Biochemist: The target is a plasmid stabilization system protein from Pseudomonadota, with this sequence: MKVILLEPALHELTEARDYYLKQASARIAAAFVEQFESTAALILAHPKLGKPVSSRVRAMPISRFPYSVIYRITPDAIIVLAIAHQRRRPTYWVQRR

The starting design is a 63-residue minibinder: MSREKLLKALKEFRKNGFLSDDDFEGIDPDDPDVKQFKQIREAFKTAKSPEELAERILAILEQ

Computed backbone of the complex, before any changes:
Amino acid sequence: MKVILLEPALHELTEARDYYLKQASARIAAAFVEQFESTAALILAHPKLGKPVSSRVRAMPISRFPYSVIYRITPDAIIVLAIAHQRRRPTYWVQRR
Amino acid sequence: MSREKLLKALKEFRKNGFLSDDDFEGIDPDDPDVKQFKQIREAFKTAKSPEELAERILAILEQ
């Protein structure tokens, strides 16, 4: 099983990393990406650990950062729909496949 | 994933309050996935140690 980021989710990941690079440090930006990678690995190992947020969509928080991985489970892959800031309304990704 | 990485993640999730939200907006409250997640959340609230928590979470996910 593999992790596939939809293009909008990859863009959000990149934007968040760039935000921390500009507003904090390269070290904090690298830590954010590392925490995303750890979160993705946890989802691969235990896909149903994430909180259900719609009938087919789950959320998993990225530790120490105010972002969550929004994803759905398929037989072959974890599809990452969004890297959502926790203060955004949780349904803005509803139209993503 | 190693057990040690799972234990670390579960400890941090417990601290972050991720599990205090009971709102499953737009989801059937009788959905099996919601019922299972409520069991997971109860384990986070009641487990006496990270080791017990990890064991309970794995058992719930494998049922």

Where does it sit?

Structural biologist: On a patch of helix, strand and loop that mixes nonpolar and basic side chains. Every structure and binding outcome we discuss is a computational prediction, not a measurement.

Biochemist: If p.Asp33Tyr is made in the binder, does binding suffer?

Structural biologist: Yes, predicted binding suffers badly. Asp33, in helix 2, forms a salt bridge with target Arg58, whereas the tyrosine variant cannot be placed reliably. Lost charge or added bulk could be responsible. The starting sequence remains our working design.

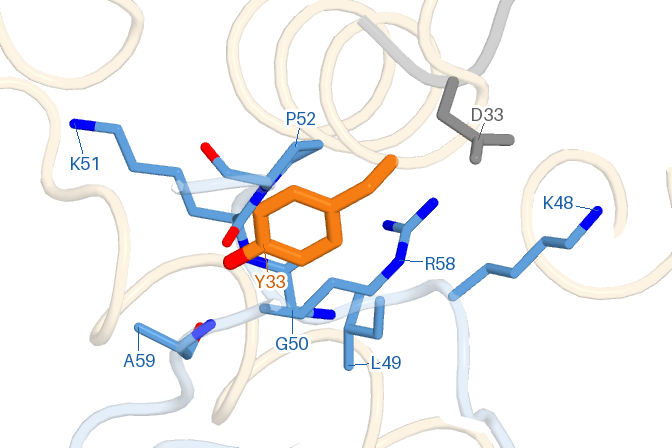
The p.Asp33Tyr variant on the earlier pose, with the old side chain gray, the new one orange and target residues, including Pro52 and Arg58, blue. The close-ups each come from a single predicted structure, whose polar contacts are dashed; some don't hold up in repeat predictions, and the text doesn't count them.

Biochemist: Would p.Glu12Thr beat the working design?

Structural biologist: Probably not; it is predicted to fall far short. Glu12, in helix 1, rests against target Ser63, and with threonine no convincing complex emerges. A short, beta-branched residue may reach less well and suit the helix poorly.

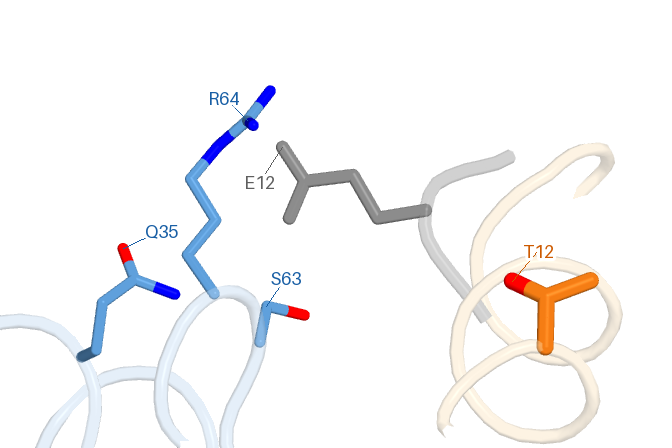
The p.Glu12Thr variant on the earlier pose, near target Gln35, Ser63 and Arg64.

Biochemist: Suppose p.Asn16Glu is introduced. What happens to binding?

Structural biologist: Predicted binding increases, and the mutation joins the working design. In its loop, Asn16 only grazes target Ser63 and Arg64, and glutamate makes no lasting contact, so contacts don't explain the gain. Negative charge may simply suit this basic surface.

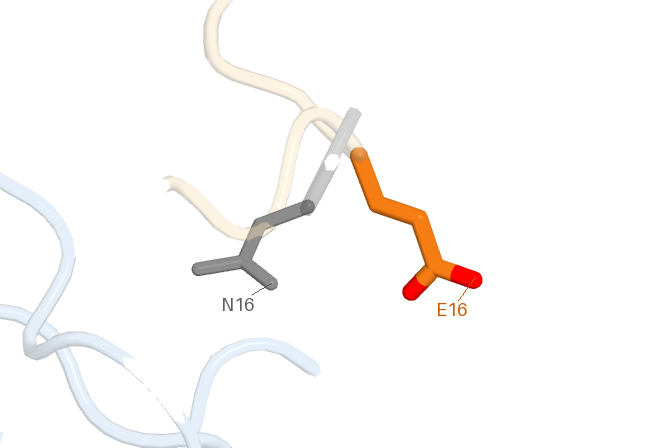
The p.Asn16Glu site, with the old binder on the new pose and no target residue close enough to draw.

Biochemist: Is p.Phe13Leu bad news for binding?

Structural biologist: No, good news: predicted binding rises sharply, and leucine is kept. This helix 1 position holds on to target Met60 and Pro61 while trading Leu42 for Leu49. Binder Glu16 also gains a hydrogen bond to the backbone of target Arg64. The smaller nonpolar side chain may let the surfaces settle together better.

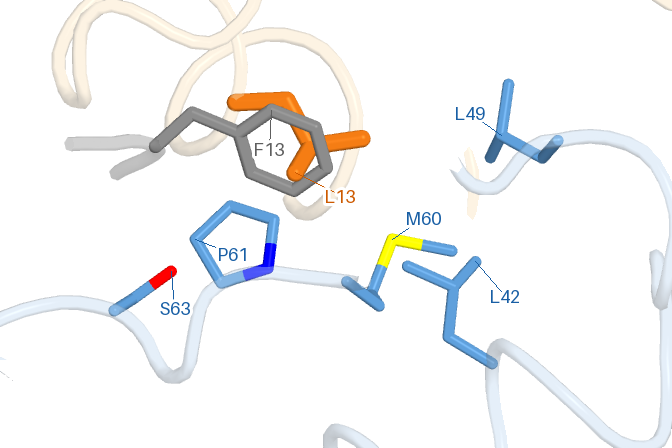
The p.Phe13Leu mutation among target Leu42, Leu49, Met60 and Pro61.

Biochemist: Would binding suffer with p.Leu6Phe?

Structural biologist: No, it is predicted to improve, so this carries forward too. Leu6, in helix 1, hardly reaches target Leu42 and His46, while phenylalanine lies against both. Filling that space apparently outweighs binder Leu13 losing its contact with target Leu49.

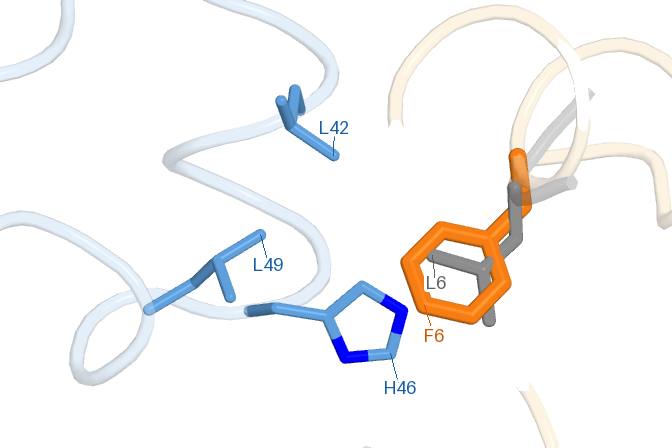
The p.Leu6Phe mutation beside target Leu42, His46 and Leu49.

Biochemist: Assuming p.Ile40Tyr is built, does it outdo the working design?

Structural biologist: Probably not; its predicted binding is weaker. Ile40, in helix 2, touches target Leu49. Tyrosine keeps that contact, leans on target Lys48 and hydrogen-bonds to its backbone, and binder Leu13 and Phe18 gain contacts too. These additions don't explain the decline, though the larger ring may be awkward to accommodate.

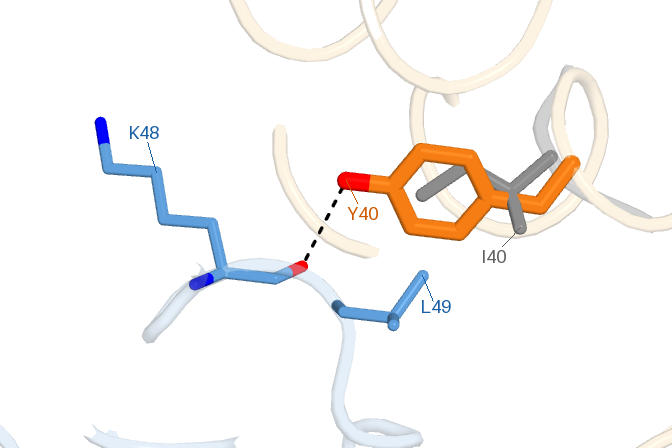
The p.Ile40Tyr mutation beside target Lys48 and Leu49.

Biochemist: What happens to binding with p.Ser20Gln?

Structural biologist: Predicted binding stays about level, so serine remains. This loop residue skims target Lys51, and glutamine finds no steady partner. That lysine gains a salt bridge with binder Asp21 and a hydrogen bond to the backbone of binder Asp23, while binder Glu16 leaves target Pro61. The changes may offset one another.

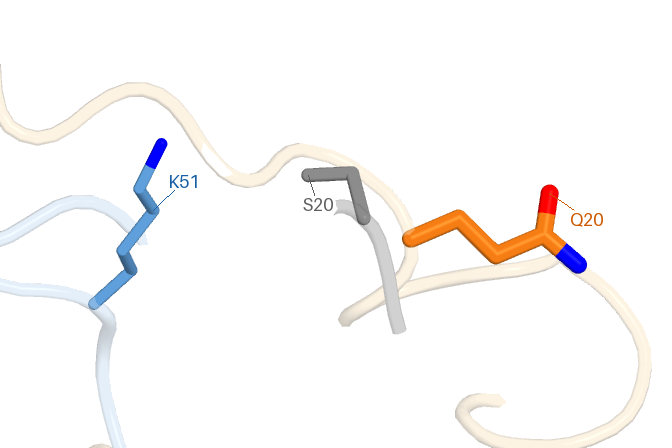
The p.Ser20Gln mutation near target Lys51.

Biochemist: Does p.Asp23Asn spell trouble?

Structural biologist: No, the prediction is neutral, and the mutation isn't kept. Asp23 has no regular target contact, whereas asparagine's backbone hydrogen-bonds to target Lys51. Binder Asp21 again pairs with that lysine, and binder Glu16 again loses target Pro61. This loop seems to have several comparable arrangements.

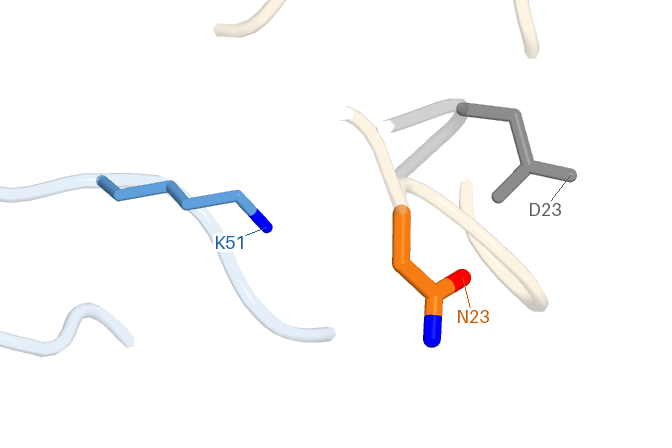
The p.Asp23Asn site near target Lys51, with the old binder on the new pose.

Biochemist: If p.Ile40Arg is made, does binding suffer?

Structural biologist: Yes, severely, according to the prediction. Where isoleucine meets target Leu49, arginine leaves the binder without a dependable placement. A positive charge probably fits poorly beside that leucine and target Lys48. Together with tyrosine, it suggests this position prefers something compact and nonpolar.

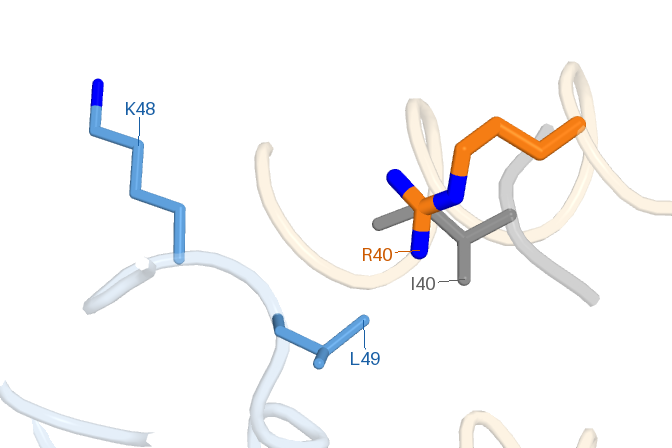
The p.Ile40Arg variant on the earlier pose, beside target Lys48 and Leu49.

Biochemist: Would a p.Phe37Glu variant bind better than the working design?

Structural biologist: Probably not; it is expected to trail by a wide margin. Phe37, in helix 2, covers target Gly50, Lys51 and Pro52, but glutamate retains only Pro52. A new hydrogen bond from the backbone of binder Asp22 to target Lys51 apparently cannot replace the ring's broad surface.

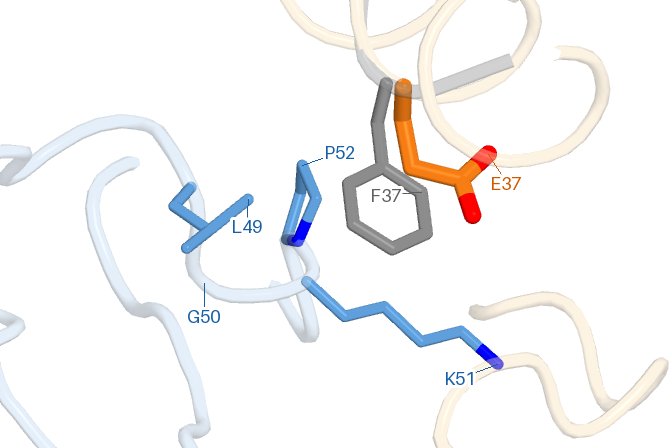
The p.Phe37Glu mutation beside target Gly50, Lys51 and Pro52.

Biochemist: Say p.Asp33Gly goes in. How does binding respond?

Structural biologist: Computed binding stays put, and the working design keeps aspartate. Glycine gives up the salt bridge and only brushes target Pro52 and Arg58. Meanwhile, binder Leu13 regains target Leu49, and binder Phe18 adds target Gly50 and Met60. The bridge looks dispensable, which points to bulk as tyrosine's problem here.

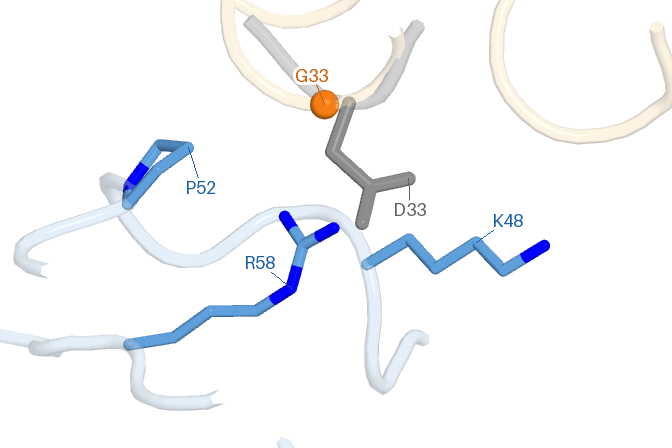
The p.Asp33Gly mutation near target Lys48, Pro52 and Arg58.

Biochemist: Is p.Phe18Glu bad news?

Structural biologist: Yes, predicted binding drops steeply. Phe18 extends from a loop onto target Leu49 and Pro61, and the glutamate variant has no trustworthy bound arrangement. Burying a charge against those nonpolar residues is probably costly.

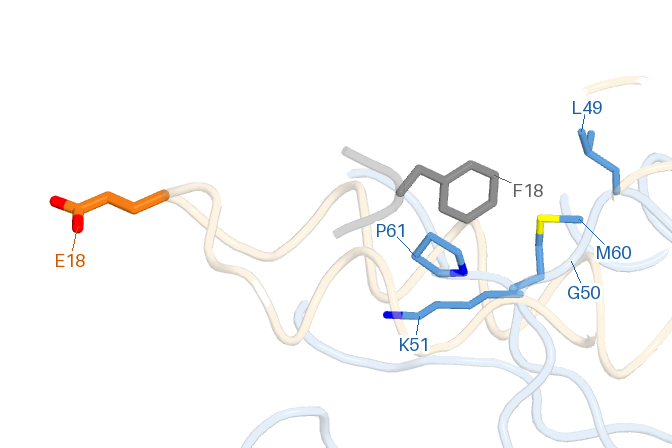
The p.Phe18Glu variant on the earlier pose, near target Leu49, Met60 and Pro61.

Biochemist: Would p.Leu61Trp hurt binding?

Structural biologist: Yes, the predicted loss is large. Binder Leu61, in helix 3, sits against target His46 and Lys48. Tryptophan keeps both and adds target Leu49, so the contacts offer no explanation. Its bulk may strain the surrounding fit.

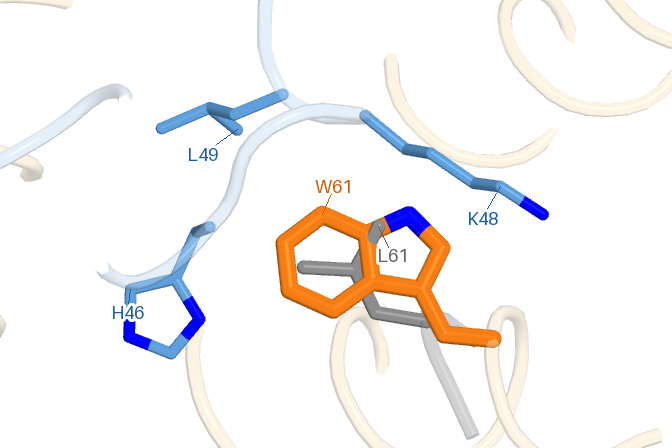
The p.Leu61Trp mutation beside target His46, Lys48 and Leu49.

Biochemist: If built, would p.Phe6Ile beat the working design?

Structural biologist: Probably not; modelled binding falls short. Phenylalanine's packing against target Leu42 and His46 dwindles to a light touch, although binder Leu13 recovers target Leu49. Like the original leucine, isoleucine seems too small to span the gap.

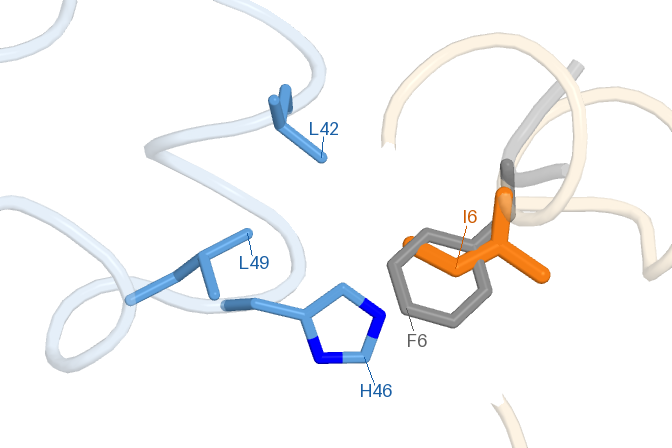
The p.Phe6Ile mutation beside target Leu42, His46 and Leu49.

Biochemist: What does introducing p.Asp33Phe do to binding?

Structural biologist: Predicted binding decreases greatly. The salt bridge disappears, and the ring makes only glancing contact with target Pro52 and Arg58. The binder shifts, and its Phe24 comes off target Lys51. With glycine tolerated and both aromatics costly, size is the likelier cause.

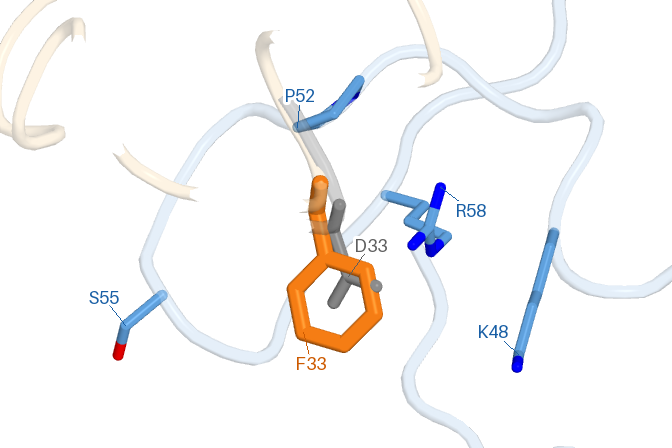
The p.Asp33Phe mutation near target Pro52, Ser55 and Arg58.

Biochemist: Is p.Ile27Asp bad for binding?

Structural biologist: Yes, it is predicted to weaken. Ile27, in a loop, lies along target strand residues Pro52, Val53 and Ser54. Aspartate holds none of them, probably preferring water. Elsewhere, binder Ile57 picks up target Leu49, and binder Glu16 loses target Pro61.

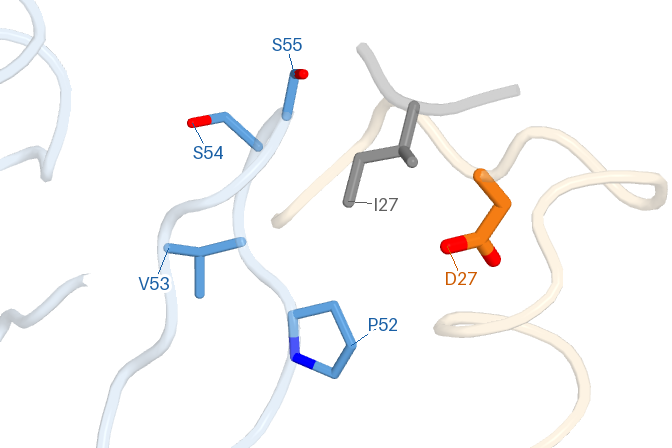
The p.Ile27Asp mutation beside target Pro52, Val53 and Ser54.

Biochemist: If p.Phe6His is made, does binding suffer?

Structural biologist: Yes, predicted binding suffers heavily. Histidine stays against target His46 and hydrogen-bonds to it, but lacks phenylalanine's contact with target Leu42. Binder Met1 also loses target Ala45, although binder Leu13 and Ile57 gain target Leu42 and Leu49, respectively. A ring alone seems insufficient; it apparently needs to be large and nonpolar.

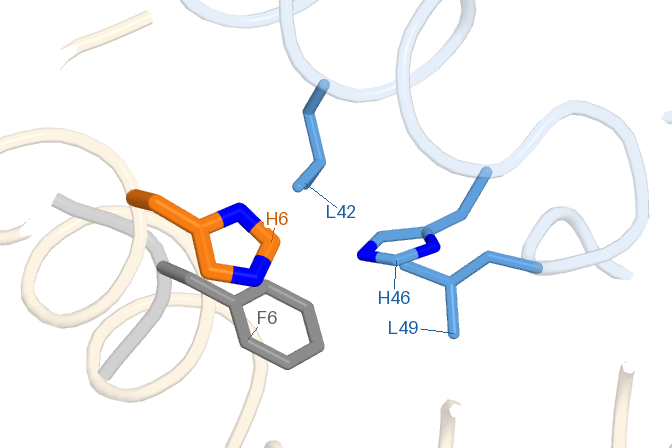
The p.Phe6His mutation beside target Leu42, His46 and Leu49.

Biochemist: Would p.Leu10Val come out ahead of the working design?

Structural biologist: Probably not; it is expected to bind less well. Leu10, in helix 1, just reaches target Leu49, and valine makes no consistent contact. Binder Phe18 gains target Met60, while binder Glu16 loses target Pro61. These small changes explain little, but leucine may help support the binder's own fold.

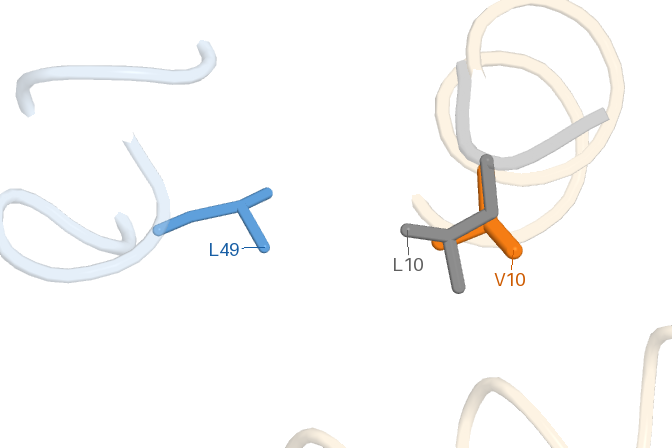
The p.Leu10Val mutation near target Leu49.

Biochemist: Which design is best overall?

Structural biologist: The one carrying p.Leu6Phe/p.Phe13Leu/p.Asn16Glu. It is predicted to bind far better than the start, with a confidently modelled interface. Its sequence is: MSREKFLKALKELRKEGFLSDDDFEGIDPDDPDVKQFKQIREAFKTAKSPEELAERILAILEQ

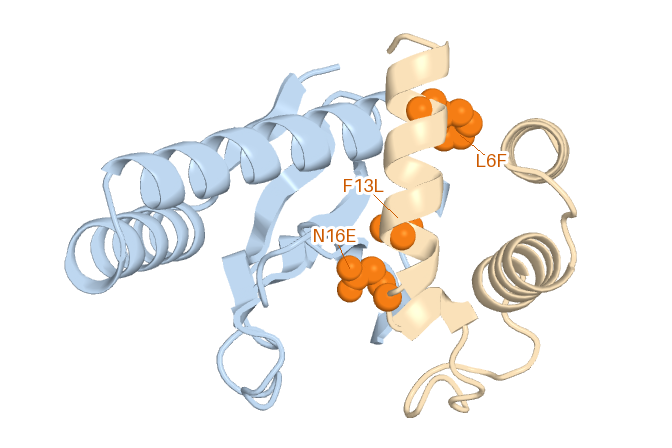
The final complex, with the target pale blue, the binder pale orange and the side chains changed by p.Leu6Phe/p.Phe13Leu/p.Asn16Glu as orange spheres.

Biochemist: So what does this target want from a binder?

Structural biologist: The predictions favor nonpolar side chains sized to their spaces. On the binder, that means a large ring at 6 against target Leu42 and His46, and leucine at 13 against target Met60 and Pro61. Phe18 covers target Leu49 and Pro61, Phe37 spans target Gly50 to Pro52, and Ile27 follows the adjoining strand. Medium-sized Ile40 and Leu61 suit the region around target His46, Lys48 and Leu49. Glutamate is favored at binder positions 16 and 12, the latter forming a salt bridge with target Arg64 in the final complex.

They argue against putting charge at binder positions 18, 27, 37 or 40, bulky aromatics at 33, 40 or 61, and smaller residues at 6, 10 or 12. An extra hydrogen bond or salt bridge does not by itself promise better predicted binding; preserving the nonpolar fit appears to matter more.